A single target leucine, touched by three aromatic side chains of the binder, marks this site on an opioid growth factor receptor (OGFr) conserved domain-containing protein from Gammaproteobacteria. The binder is a 69-residue miniprotein. All structures and binding outcomes here are computed, and none has been measured.

Target sequence: MNIYLFLKGLEPDDKGRFIYDIWNFSDTEIECNHDFIQRLFPLNEPNSLSLNKFYIEDPAIIEQIRIDPTIAKNFITSKNFYLAFLSRNEGWQYRYNHNQLRITRIIKSLLLLVSREEAESFHQQVISLINPNSSIPAKAHDYWNHALGNEPASRAS

Starting binder: MTVKEFRKLLNPKDYDLESEQDARDFIKAYAKKHGFDDYGEEGLEYFVDFFREKTGINVTLEDFKEFLQ

In silico complex, binder last:
């Protein structure tokens, strides 16, 4: 797939889906499909455990993405799409839930490809959705804050 | 816990694993099934906590790091 053209809405992903096809996912598809989040919110590094290796390798493509105002708008649409899912469904707020890690990814991807302002805005909107009776582990909050870059400068990357 | 001990705990009728390698492959498949397959060490740590809660098997992060090497 061409990640730049996909994010621009001009070509499908490697599964044959345009970005706007993903924006039309049902809540069941959002919950149960495990390959769309990496396409909507890509990162620039594989994880060290290599369970999934989809990432943007070329820094020039990252820069192309960062300066494209159409892609920036599409990231905001993707962000609002996922926030709407979280608003409609409370289940992610209880115990250890994979959506809590998707939130971490979205923060990291928005920082990388859009701006700190958008990543912070997303995090604040997630916090505003949390019910008083939620059971989100403190560890999830730690991951979200770490993704925002709130760590001391003395820690290695 | 050793991967051999872990494999025996995974051998209920739902998880008939023949080898230590099958047990290692199971961890990867289970992570993928539940959406924990792409979040690095933080994600593995979270997956361990999820796995303990769902299965009752008392694995540690260090166990899974060893099993996945």

That leucine is Leu101, and its binder partners are Phe36 and Tyr39 in a loop and Tyr46 in helix 3. Each mutant is made from, and compared with, the best design so far, called the template.

## Mutant 1: positions 39 and 50

The edits are tyrosine 39 to aspartate and phenylalanine 50 to lysine. Tyr39 lies against target Leu101, Arg102 and Arg105, and Phe50, in helix 3, against target Tyr96. The mutant is predicted to bind worse and has no reliable pose. Charged side chains probably replace these rings poorly.

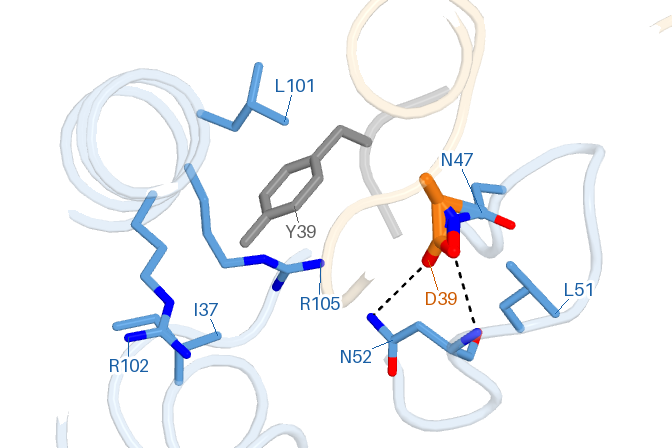
Tyrosine 39 (gray) to aspartate (orange), with target residues including Leu101, Arg102 and Arg105 in blue. Only one of the repeated predictions is pictured each time, with dashes for its possible hydrogen bonds; the discussion ignores those that don't recur across predictions.

## Mutant 2: positions 35 and 40

Glycines 35 and 40, both in the loop, change to aspartate. The first grazes target His34 and His98, the second Asn47 and Ser48. Predicted binding is worse, and the placement is uncertain. The loop may need the flexibility of at least one glycine.

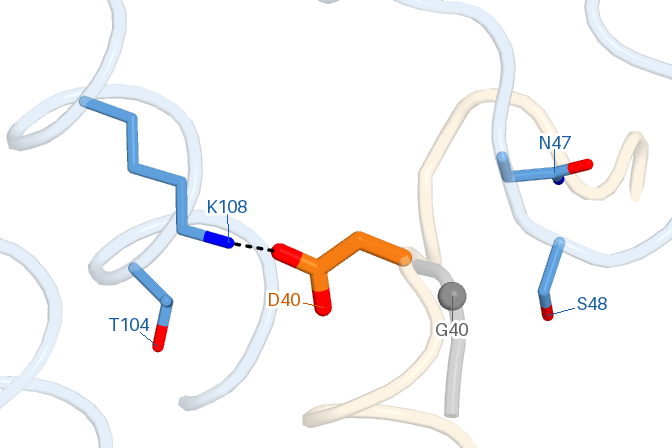
Glycine 40 to aspartate, near target Asn47, Ser48 and Lys108.

## Mutant 3: positions 36 and 38

Phenylalanine 36 and aspartate 38 both change to leucine. Phe36 rests on target His98 and Leu101, while Asp38 touches target Gln38, hydrogen-bonds to Asn47 and pairs with Arg105. This mutant is predicted to bind far worse. It docks unconvincingly, perhaps because leucine supplies neither a ring nor polar bonds.

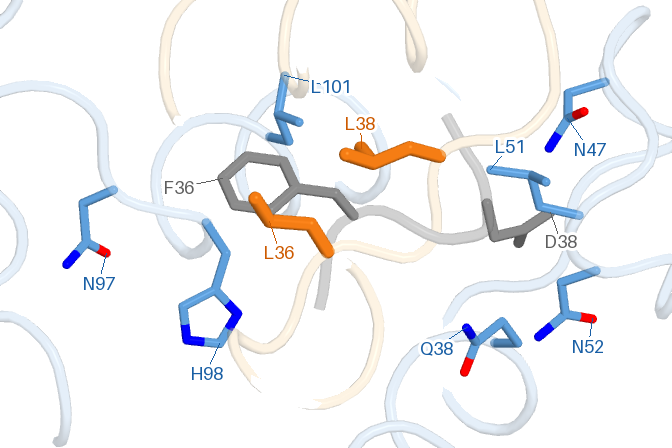
Phenylalanine 36 and aspartate 38 to leucine, overlaid on the template's pose near target Gln38, His98 and Leu101.

## Mutant 4: positions 39 and 40

Tyrosine 39 to aspartate, beside target Leu101, Arg102 and Arg105, now accompanies glycine 40 to tyrosine, near Asn47 and Ser48. The prediction is worse binding, without a dependable pose. A neighboring ring apparently cannot replace Tyr39, and it may do harm itself.

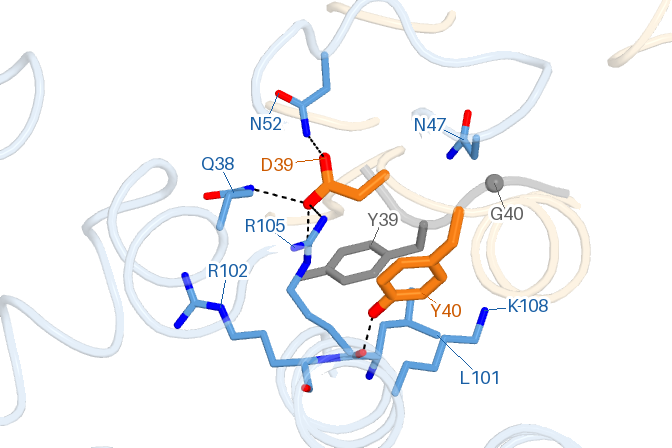
Tyrosine 39 to aspartate and glycine 40 to tyrosine, near target Asn47, Leu101 and Arg105.

## Mutant 5: positions 40 and 42

Glycine 40, near target Asn47, and glutamate 42 both change to aspartate. From helix 3, Glu42 contacts target Lys108, Tyr143 and His146. Predicted binding is about the same. Asp40 takes over the Lys108 salt bridge, while Asp42 keeps Tyr143 and pairs with target Arg155, so gains may offset losses. This tolerance casts suspicion on position 35 in mutant 2.

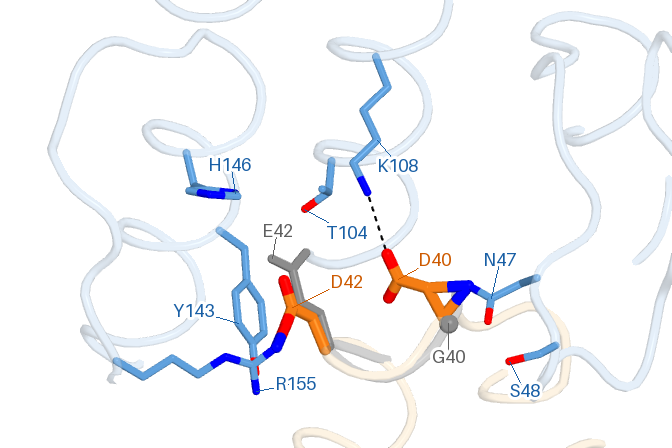
Glycine 40 and glutamate 42 to aspartate, near target Lys108, Tyr143 and Arg155.

## Mutant 6: positions 28 and 36

Lysine 28 to arginine alters a helix 2 contact with target Leu51, and phenylalanine 36 to leucine removes the ring from target His98 and Leu101. The pair is predicted to bind worse, with no settled placement. Leu36 also appears in mutant 3, which suggests the ring matters.

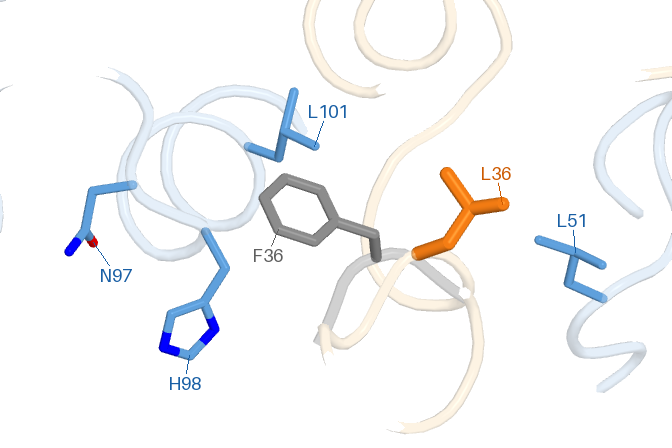
Phenylalanine 36 to leucine, overlaid on the template's pose near target His98 and Leu101.

## Mutant 7: positions 44 and 49

Helix 3 receives leucine 44 to serine and aspartate 49 to asparagine. Leu44 meets target Leu49, and Asp49 touches target Tyr96 and pairs with Lys139. Predicted binding hardly moves. Ser44 only brushes Leu49, and Asn49 keeps just Tyr96. The lost contacts may be minor, or offset as binder Glu42 reaches target Leu101 and Thr104.

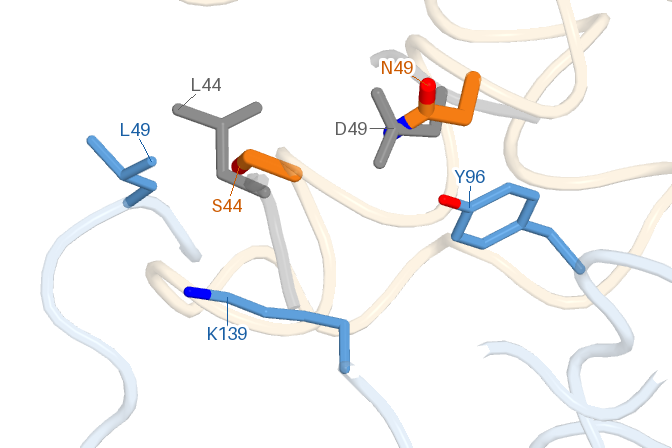
Leucine 44 to serine and aspartate 49 to asparagine, near target Leu49, Tyr96 and Lys139.

## Mutant 8: positions 33 and 44

Lysine 33 to histidine, in helix 2, joins leucine 44 to valine. Lys33 skims target His34, and Leu44 leans on target Leu49. The mutant is predicted to bind worse and cannot be placed reliably. Since position 44 tolerated serine, suspicion falls on His33 or on valine's poor fit in helices.

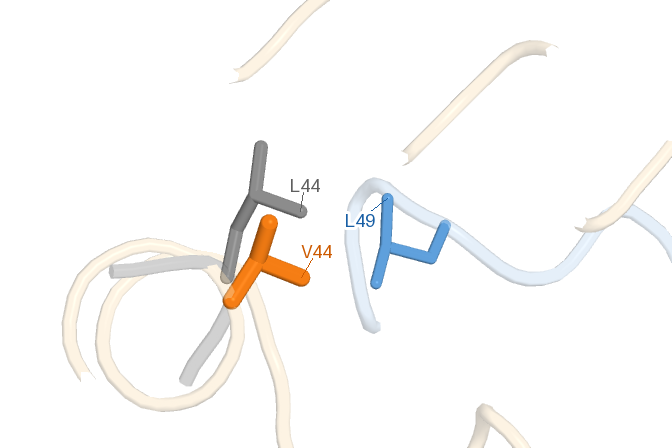
Leucine 44 to valine, beside target Leu49.

## Mutant 9: positions 36 and 37

Phenylalanine 36 to valine comes with aspartate 37 to glutamate. Phe36 covers target His98 and Leu101, whereas Asp37 only grazes Gln38, Asn47, Leu51 and Asn52. Binding is predicted to be far worse, and no clear pose emerges. The missing ring is again a plausible cause.

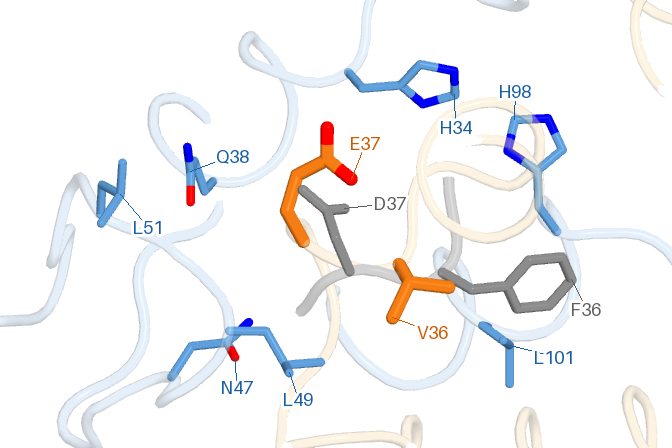
Phenylalanine 36 to valine and aspartate 37 to glutamate, near target Gln38, His98 and Leu101.

## Mutant 10: positions 37 and 42

Aspartate 37 to alanine trims that lightly engaged loop residue, and glutamate 42 to glutamine neutralizes the partner of target Lys108, Tyr143 and His146. This mutant is predicted to bind far better and becomes the template. Gln42 nestles against target Leu101, Thr104 and Tyr143, hydrogen-bonding to Thr104, while Ala37 just brushes Gln38. A neutral amide may suit this partly nonpolar spot, although either edit could be responsible.

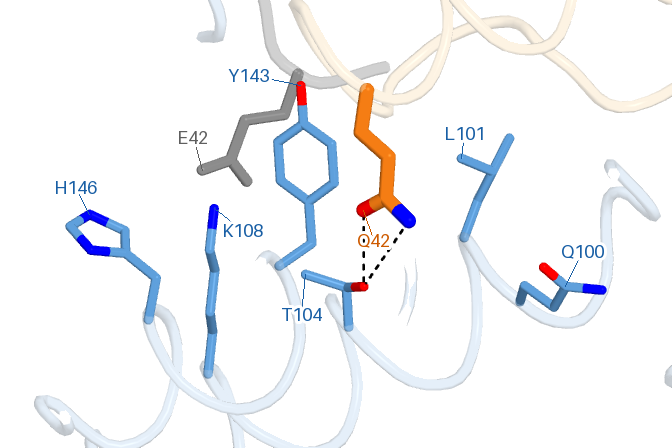
Glutamate 42 to glutamine, among target Leu101, Thr104 and Tyr143.

## Mutant 11: positions 42 and 46

Glutamine 42 to leucine removes the amide bonded to target Thr104. Tyrosine 46 to lysine replaces a ring that touches target Tyr96, Asn97 and Leu101 and hydrogen-bonds to Gln100. Far worse binding is predicted, with no trustworthy pose. Losing residues that combine packing with hydrogen bonds is the likely cost.

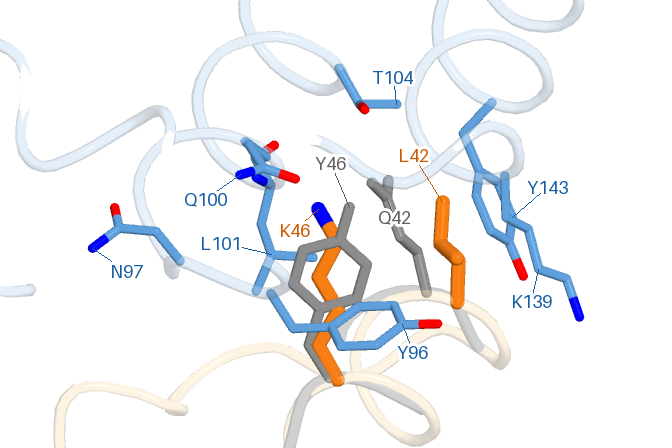
Glutamine 42 to leucine and tyrosine 46 to lysine, overlaid on the template's pose near target Gln100 and Thr104.

## Mutant 12: positions 37 and 46

Alanine 37 to asparagine, near target Gln38, accompanies tyrosine 46 to valine, among target Tyr96, Asn97, Gln100 and Leu101. The mutant is predicted to bind far worse. Asn37 gains target Leu51, but Val46 reaches only Tyr96 and Leu101. Valine seems too small here and lacks the hydroxyl for Gln100.

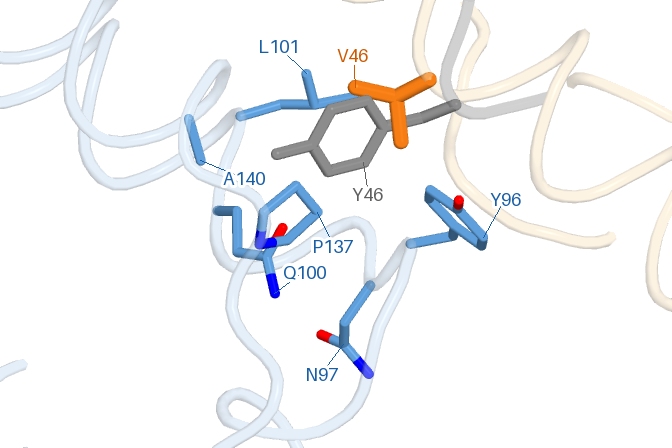
Tyrosine 46 to valine, among target Tyr96, Gln100 and Leu101.

## Mutant 13: positions 38 and 40

The loop receives aspartate 38 to threonine and glycine 40 to serine. Asp38 now hydrogen-bonds to target Gln38, Asn52 and, through its backbone, Arg105. Gly40 skims target Asn47, Leu49 and Ser50. Predicted binding is worse. The binder shifts, Thr38 loses those bonds, and Phe36 leaves target His98 and Leu101, suggesting that this stretch positions the loop.

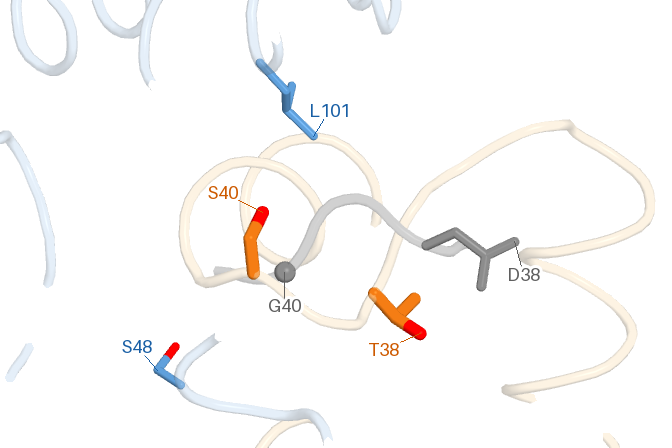
Aspartate 38 to threonine and glycine 40 to serine near target Ser48 and Leu101, with the template overlaid on the new pose.

## Mutant 14: positions 41 and 49

In helix 3, glutamate 41 to aspartate accompanies aspartate 49 to glutamate. Glu41 touches target Leu49, while Asp49 touches target Tyr96 and pairs with Arg95. The result is predicted to bind better, and both edits enter the template. Asp41 merely grazes target Tyr143 and Glu49 retains only Tyr96, so the contacts do not explain the gain.

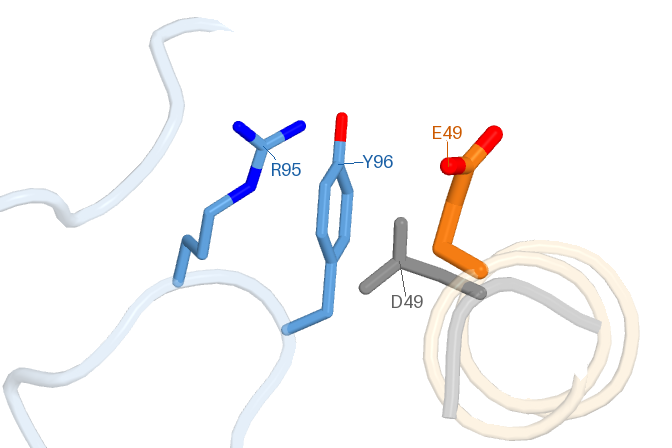
Aspartate 49 to glutamate, beside target Arg95 and Tyr96.

## Mutant 15: positions 12 and 36

Proline 12 to glutamate changes a helix 1 residue with no lasting target contact, and phenylalanine 36 to tyrosine adds a hydroxyl beside target His98 and Leu101. Better binding is predicted, and both edits are kept. Tyr36 preserves the packing and hydrogen-bonds to the backbone of target Tyr96 and His98. These bonds probably help, although Glu12, still off the interface, might favor the helix.

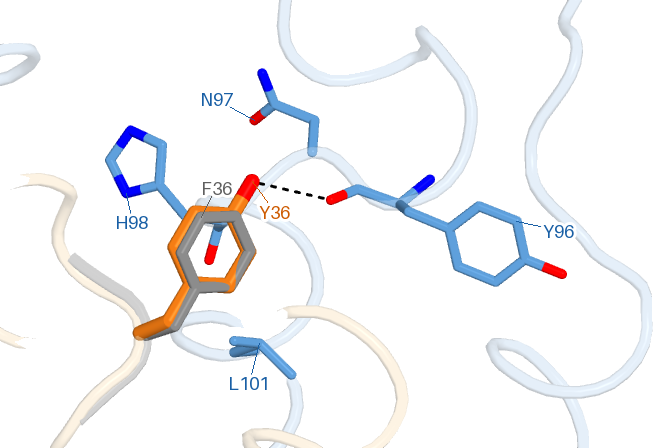
Phenylalanine 36 to tyrosine, near target Tyr96, His98 and Leu101.

## Mutant 16: positions 40 and 41

Glycine 40 to histidine joins aspartate 41 to serine. The Gly40 backbone hydrogen-bonds to target Asn47, and Asp41 skims target Tyr143. This mutant is predicted to bind far worse. His40 touches Asn47 without that bond, and binder Asp38 trades its hydrogen bond with target Gln38 for a salt bridge to Arg105. A bulky residue may distort the loop, though Ser41 could contribute.

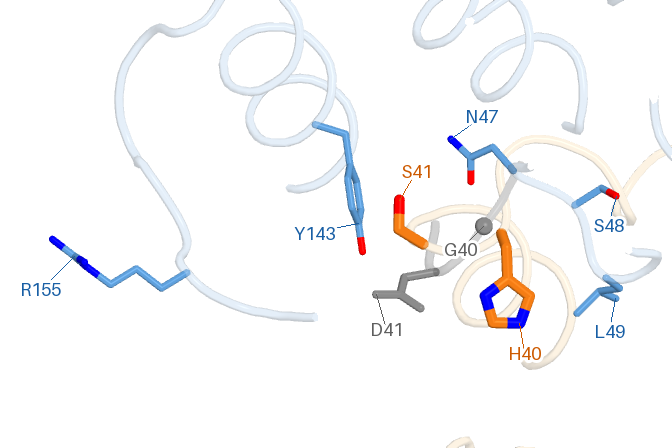
Glycine 40 to histidine and aspartate 41 to serine, near target Asn47 and Tyr143.

## Mutant 17: positions 28 and 36

Lysine 28 to leucine alters the contact with target Leu51, and tyrosine 36 to serine removes the ring engaging target Tyr96, His98 and Leu101. Predicted binding is far worse, with no credible pose. Serine retains a hydroxyl but probably lacks the reach and surface to replace tyrosine.

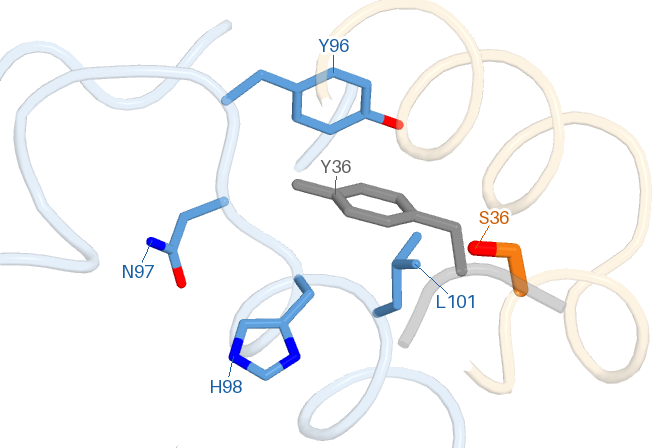
Tyrosine 36 to serine, near target Tyr96, His98 and Leu101.

## What the target favors

The best design is mutant 15, which has a confidently modelled interface and is predicted to bind far better than the start. Its new residues are Glu12, Tyr36, Ala37, Asp41, Gln42 and Glu49.

Final binder: MTVKEFRKLLNEKDYDLESEQDARDFIKAYAKKHGYADYGDQGLEYFVEFFREKTGINVTLEDFKEFLQ

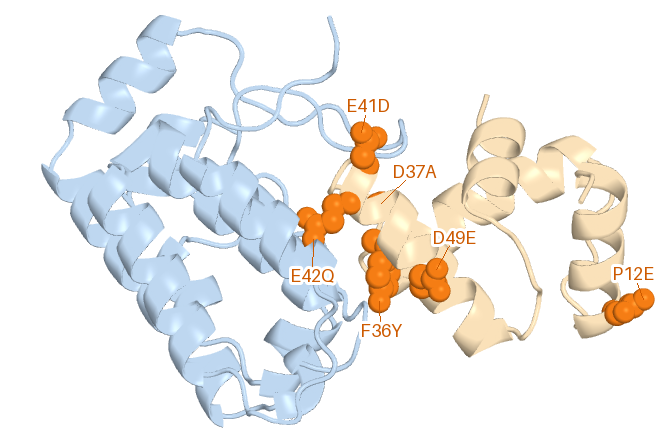
The final complex, with the target pale blue, the binder pale orange and changed side chains as orange spheres.

Because every edit came paired, preferences at single positions are inferences. The predictions favor aromatic rings at binder positions 36, 39 and 46 around target Leu101, with tyrosines at 36 and 46 adding hydrogen bonds. They also favor neutral Gln42 against target Thr104, together with small Ala37, and a loop that keeps Gly35, Asp38 and Gly40. Along helix 3, Glu45 and Glu53 pair with target Lys139 and Arg95, although neither was varied, and positions 44 and 49 tolerate some change.

The predictions disfavor replacing the three rings with smaller or charged side chains, putting bulk at position 40, and removing the polar bonds of Asp38. Salt bridges alone are a poor guide, since predicted binding can improve while some are lost.